# Designing a nanobody against an anti-sigma factor antagonist

The target is an anti-sigma factor antagonist from Eubacteriales, possibly a single domain of it.

Target sequence: MLDINMKENGKELTVELKGELNVGTSPELEQALKGKLEEVDKLIFDLSGLEYISSAGLRVLLFSHQTVSKNGTMIIRNLTDEVKDIFEVTGFSDAMNIE

Starting nanobody, numbered sequentially along the chain: EVQLQASGGGLVQAGGSLRLSCAASGRTSNIDVMAWFRQAPGKEREFVTAIDWSSGITSYTDSVKGRFTISRDNAKNTVYLEMNSLKPEDTAVYYCATVSSEPNDYSGIPVLRLYWGQGTQVTVSS

In silico complex, binder last:
């Protein structure tokens, strides 16, 4: 299960994720982001509630980064220790702006 | 569940070399990445190097580039760390780790899981 909470403030979009981002839930996130990434200067993923991530989830985050980076920035916030270590091991943290 | 056994640590003089190994057993078919971390006394555990299991692509933290080499033997489910030109600041407990895609216990949907081995002590004297 994935809970997606989105907050728009001008050209800033904050996306809070709770639960699992996997092959089954990634399409839900992709659909929620559809058409929104091209409109923002700043995309923030708050992952404090993200318990599990799969390779499919990493790909959605990477696509979001690539899309937003054309006109703005993406920031990942509040990773749990385990997810942070996974990002480092997979090389994902080198591509991302993590706070 | 994946189990990791690290070995090869020891005491060496600065400028010396060591080779660490880490063998994986158990559910090894889903290993995506194998990696080394280290923890020096009084410091947080830090990433050292990783190797993508299928492609062999490697990454290194800056402080070890050119001195450390990670390699793999897929048939033995084993990763190696060759450490050359060792410095006193390389003194740490070295941990191997793996990221594997594993079914979640309830959903059955694969998620990335992180597994840690026991540490092996590397001490570099001046």
């Amino acid at each position: 299960m994935l809970d997606i909470n989105m907050k728009e403030n001008g050209k800033e979009l904050t996306v809070e994720l709770k639960g699992e981002l996997n092959v089954g839930t990634s399409p839900e996130l992709e659909q929620a982001l559809k058409g929104k990434l091209e409109e923002v200067d700043k995309l923030i993923f708050d992952l404090s509630g993200l318990e599990y991530i799969s390779s499919a989830g990493l790909r959605v985050l990477l696509f979001s980064h690539q899309t937003v980076s054309k006109n703005g920035t993406m920031i990942i916030r509040n990773l749990t220790d385990e997810v942070k270590d996974i990002f480092e091991v997979t090389g994902f943290s080198d591509a991302m702006n993590i706070e | 569940e994946v189990q990791l056994q690290a070995s090869g640590g020891g005491l060496v003089q600065a400028g010396g070399s060591l080779r660490l190994s880490c063998a994986a057993s158990g559910r090894t078919s889903n290993i995506d990445v194998m990696a080394w971390f280290r923890q020096a006394p009084g410091k947080e555990r830090e990433f050292v190097t990783a190797i993508d299991w299928s492609s062999g692509i490697t990454s290194y933290t800056d402080s070890v580039k050119g001195r450390f080499t990670i390699s793999r033997d897929n048939a033995k489910n084993t990763v190696y760390l060759e450490m050359n030109s060792l410095k006193p600041e390389d003194t740490a407990v070295y941990y191997c780790a793996t990221v594997s895609s594993e079914p979640n216990d309830y959903s059955g949907i694969p998620v990335l899981r992180l597994y840690w081995g026991q540490g092996t002590q590397v001490t570099v004297s001046s």

Every structure and outcome here is a computed prediction, not a laboratory measurement.

## Round 1

Problem: In the nanobody's CDR3, N104 hydrogen-bonds to target E20. Is N104F tolerated without loss of predicted affinity?

Solution: No, much is lost, and the starting design remains the reference. No reliable binding arrangement emerges. Phenylalanine probably fails because it offers the carboxylate no hydrogen-bond donor and adds bulk.

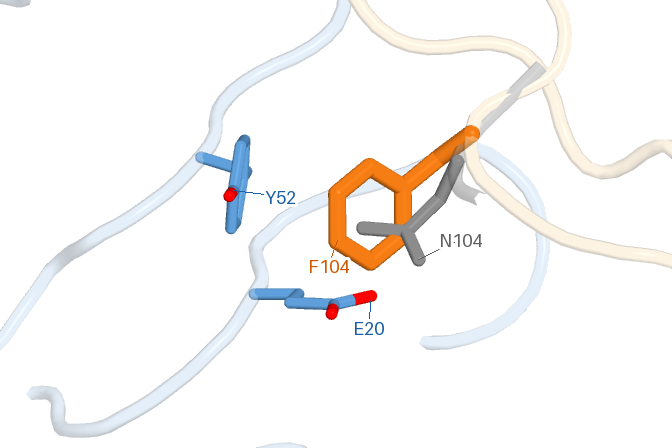
N104F near target E20 and Y52, with the old side chain gray, the new one orange and target residues blue. Dashes in these pictures mark polar contacts in a single prediction; a bond that most other predictions lack is treated as absent in the text.

## Round 2

Problem: CDR3 residue L112 lies against target I53, S54, L58 and I86, and forms a backbone-to-backbone hydrogen bond with I53. Would L112S tighten or loosen the modelled grip?

Solution: Loosen it greatly, leaving the docking uncertain. Small, polar serine presumably leaves this largely hydrophobic pocket unfilled.

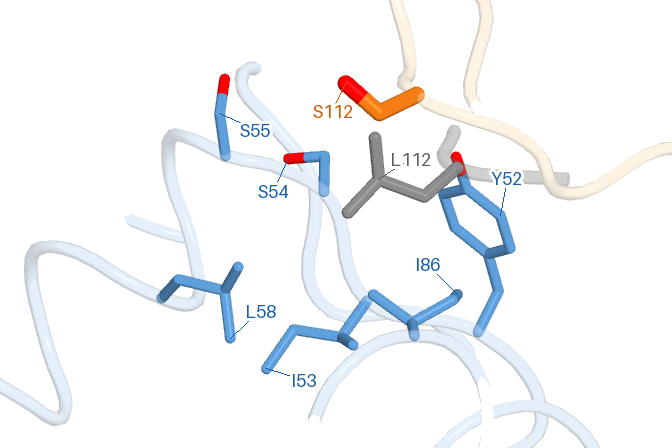
L112S among target I53, S54, L58 and I86.

## Round 3

Problem: A35 in CDR1 touches target V89. With A35V, would you expect a stronger or weaker binder?

Solution: Much weaker, by prediction, with no dependable placement on the target. There may be no room for a branched side chain so close to V89.

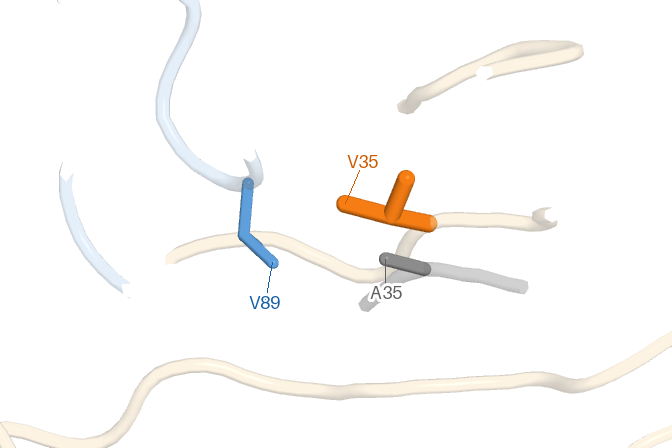
A35V beside target V89.

## Round 4

Problem: I109 in CDR3 rests on target N22. Does predicted affinity survive I109V?

Solution: Yes, essentially unchanged, so the reference stands. Valine still reaches N22, suggesting that isoleucine's extra carbon contributes little.

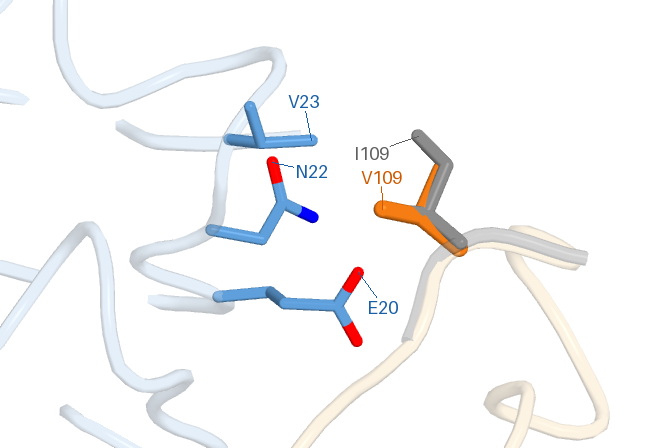
I109V near target E20, N22 and V23.

## Round 5

Problem: Binder L112 sits among target I53, S54, L58 and I86. Would L112W tighten or loosen the computed grip?

Solution: Tighten it, making this the new reference. Tryptophan keeps those contacts and the backbone bond and adds target S55 and T90, while binder V33 loses T90. The broad ring probably fills the pocket more fully.

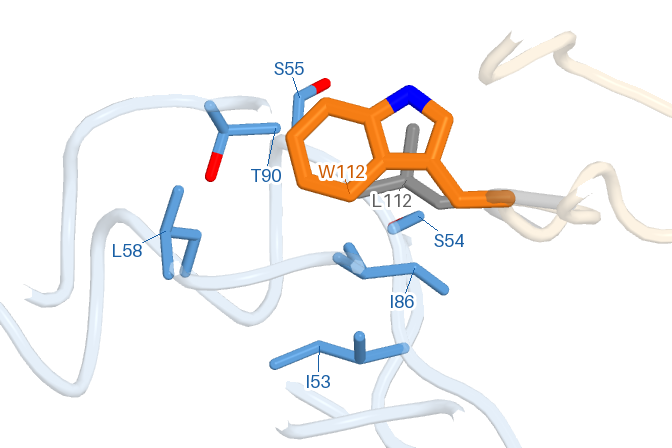
L112W among target I53, S55, L58, I86 and T90.

## Round 6

Problem: Binder W112 now spans the pocket from target I53 to T90. Would W112M make a stronger or weaker predicted binder?

Solution: Weaker, so tryptophan stays. Methionine keeps the backbone bond but stops packing against I53, although binder V99 and V111 pick up target I86 and I53, respectively. A flexible chain may sit less firmly than a rigid ring.

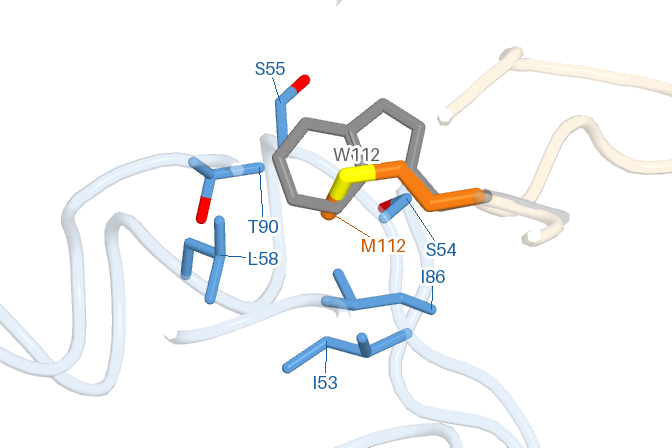
W112M among target I53, L58, I86 and T90.

## Round 7

Problem: Binder N104 still hydrogen-bonds to target E20. Is N104Y tolerated without loss of modelled affinity?

Solution: No, the loss is large. Despite its hydroxyl, tyrosine makes no lasting target contact. Both aromatic replacements suggest that this position needs a compact polar group.

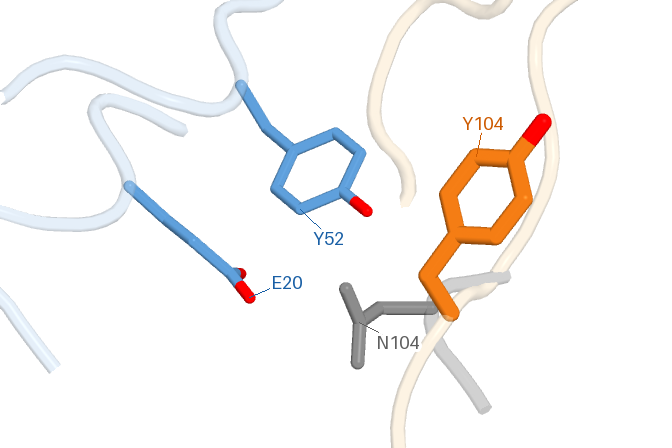
N104Y near target E20 and Y52.

## Round 8

Problem: Y106 in CDR3 has no persistent contact with the target. Would Y106S tighten or loosen the predicted grip?

Solution: Tighten it, and the reference takes on S106. Serine only grazes target E20, so direct contact hardly explains the gain.

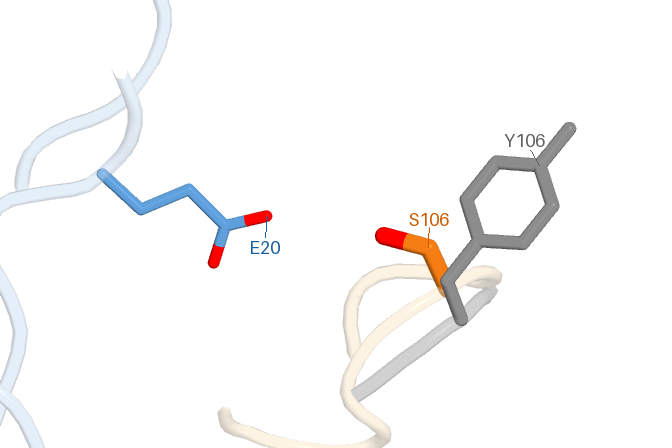
Y106S near target E20.

## Round 9

Problem: In CDR3, S107 hydrogen-bonds to target E20 and R113 leans on Y52. Binder L114 contacts E82 and D85, with a backbone hydrogen bond to E82. Would S107N/R113W/L114Y give a stronger or weaker predicted binder?

Solution: Far weaker, with no trustworthy docking. Added bulk may crowd the loop, but the blame cannot be assigned to any one replacement.

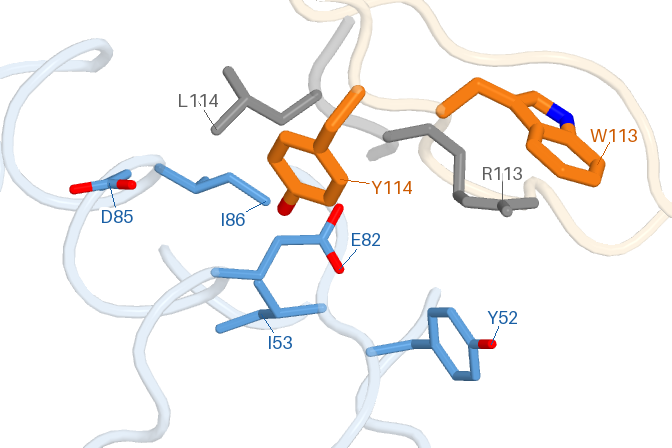
R113W and L114Y, overlaid on the reference pose, near target Y52, E82, D85 and I86.

## Round 10

Problem: Binder L114 lies along target E82 and D85. Is L114N tolerated without loss of computed affinity?

Solution: No, it falls sharply, and the complex becomes uncertain. Although these neighbours are acidic, leucine probably supplies nonpolar packing along their helix that asparagine cannot.

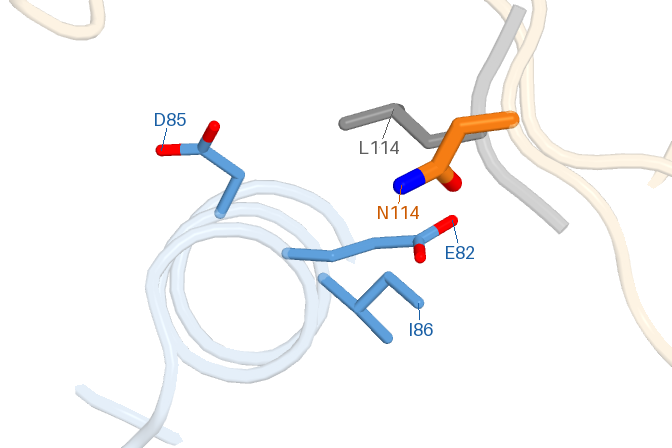
L114N, overlaid on the reference pose, beside target E82, D85 and I86.

## Round 11

Problem: Binder I109 touches only target N22. Would I109F tighten or loosen the modelled grip?

Solution: Neither, likely, so isoleucine stays. The ring reaches N22, V23 and G24, yet the wider contact brings no clear benefit. This position appears permissive about size.

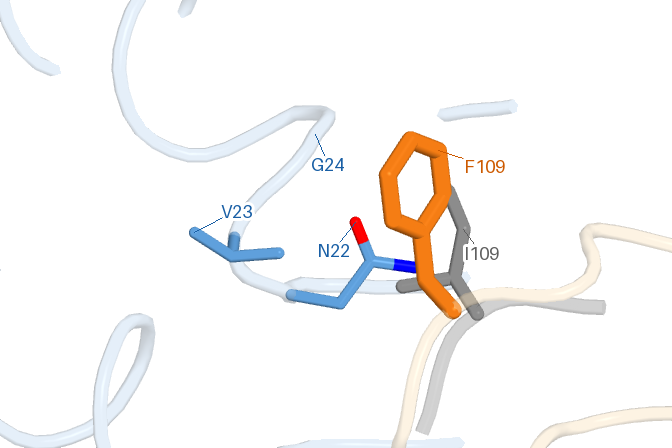
I109F against target N22, V23 and G24.

## Round 12

Problem: V33 in CDR1 contacts target V89. With V33A, would you call the predicted binder stronger or weaker?

Solution: Stronger, and it becomes the reference. Alanine still touches V89, while binder F47 loses that contact and L114 loses its backbone bond to E82. The smaller side chain may let the target helix settle better, though the contacts do not show why.

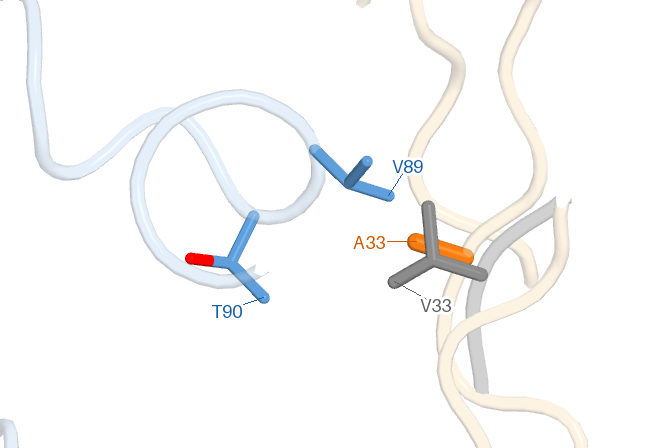
V33A beside target V89 and T90.

## Round 13

Problem: Binder R113 now only brushes target Y52. Is R113K tolerated without loss of predicted affinity?

Solution: Yes, it even improves, and K113 joins the reference. Both lysine and binder N104 now rest against Y52. The slimmer side chain may fit the ring better while preserving the positive charge.

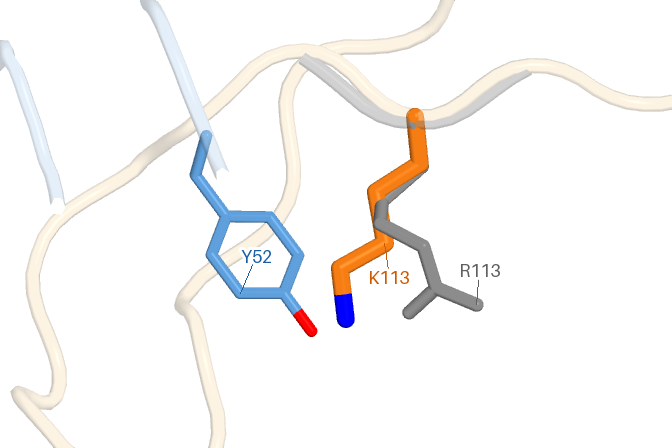
R113K beside target Y52.

## Round 14

Problem: P110 in CDR3 makes marginal contact with target N22 and S54. Would P110V tighten or loosen the computed grip?

Solution: Loosen it considerably, so proline stays. Valine makes the same faint contacts, which leaves the loss unexplained at the interface. Proline's constrained backbone may hold the loop in shape.

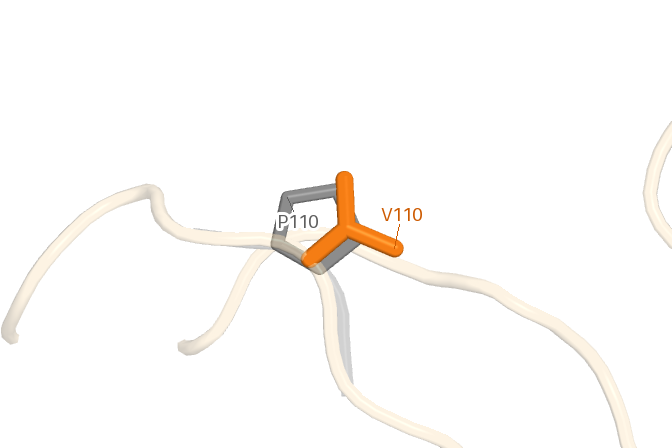
P110V, with no target residue close enough to be drawn.

## Round 15

Problem: D32 in CDR1 has no stable target contact, binder I109 touches N22, and W112 fills the pocket around L58 and I86. Would D32A/I109F/W112L make a stronger or weaker predicted binder?

Solution: Stronger, and all three enter the reference. A32 makes no steady contact, F109 covers N22, V23 and G24, and L112 keeps the I53 backbone bond while touching S54, L58 and I86. Binder V111 gains contact with E20, and S106 loses a hydrogen bond to it.

Earlier, I109F alone was neutral and tryptophan outperformed leucine. The gain could therefore reflect D32A or the changed context, but no variant separates these possibilities.

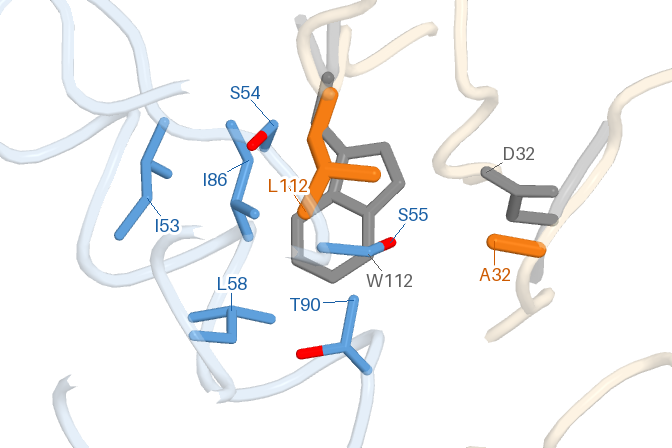
W112L and D32A, shown with target I53, L58, I86 and T90.

## Round 16

Problem: Binder S106 is barely in contact with target E20. Does modelled affinity survive S106Y?

Solution: Yes, about unchanged, so the reference keeps serine. Tyrosine again finds no steady partner. Serine's earlier advantage apparently depends on the surrounding sequence.

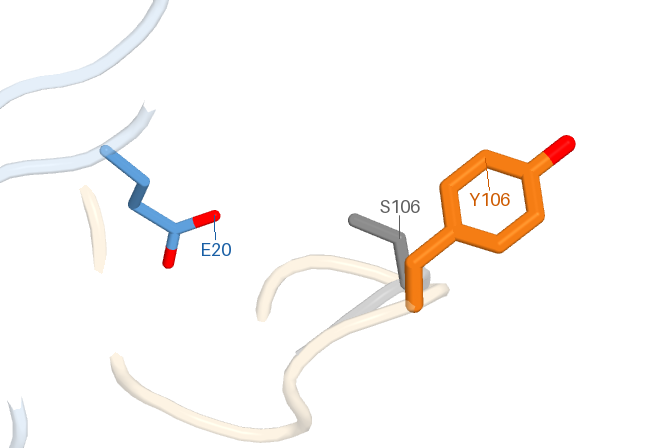
S106Y near target E20.

## The final design

The best design comes from round 15 and is predicted to bind far better than the start. It carries D32A/V33A/Y106S/I109F/R113K, with leucine restored at 112.

Final sequence: EVQLQASGGGLVQAGGSLRLSCAASGRTSNIAAMAWFRQAPGKEREFVTAIDWSSGITSYTDSVKGRFTISRDNAKNTVYLEMNSLKPEDTAVYYCATVSSEPNDSSGFPVLKLYWGQGTQVTVSS

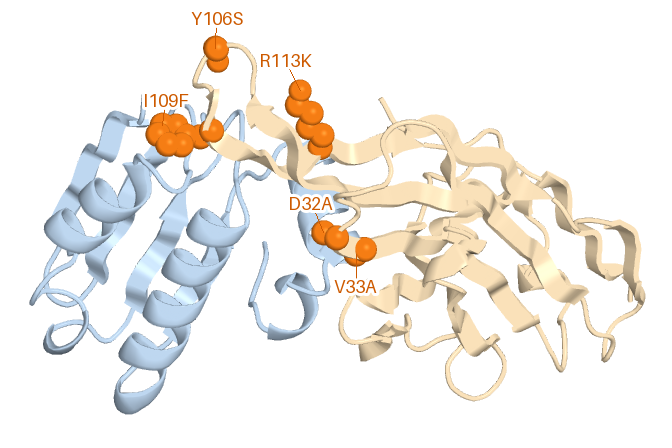
The final complex, with the target pale blue, the binder pale orange and side chains that differ from the start as orange spheres.

## What this target wants from a binder

The predictions favor a close nonpolar fit around target V89, supplied by binder A33, A35, F37, A50 and V99, with alanine preferred to valine at 33 and 35. Nearby, framework R45 forms a salt bridge with target D85, W116 touches D85 and F47 touches E88, though these positions are untested.

In CDR3, they favor leucine or tryptophan at 112, filling the pocket at target L58 and I86 while the backbone bonds to I53. They also favor L114 along the D85 helix, lysine at 113, and the compact donors N104 and S107 facing target E20. Positions 106 and 109 allow more variety.

The changes to avoid, on these predictions, are aromatic rings at 104, small polar side chains at 112 or 114, extra bulk at 35, and valine in place of P110.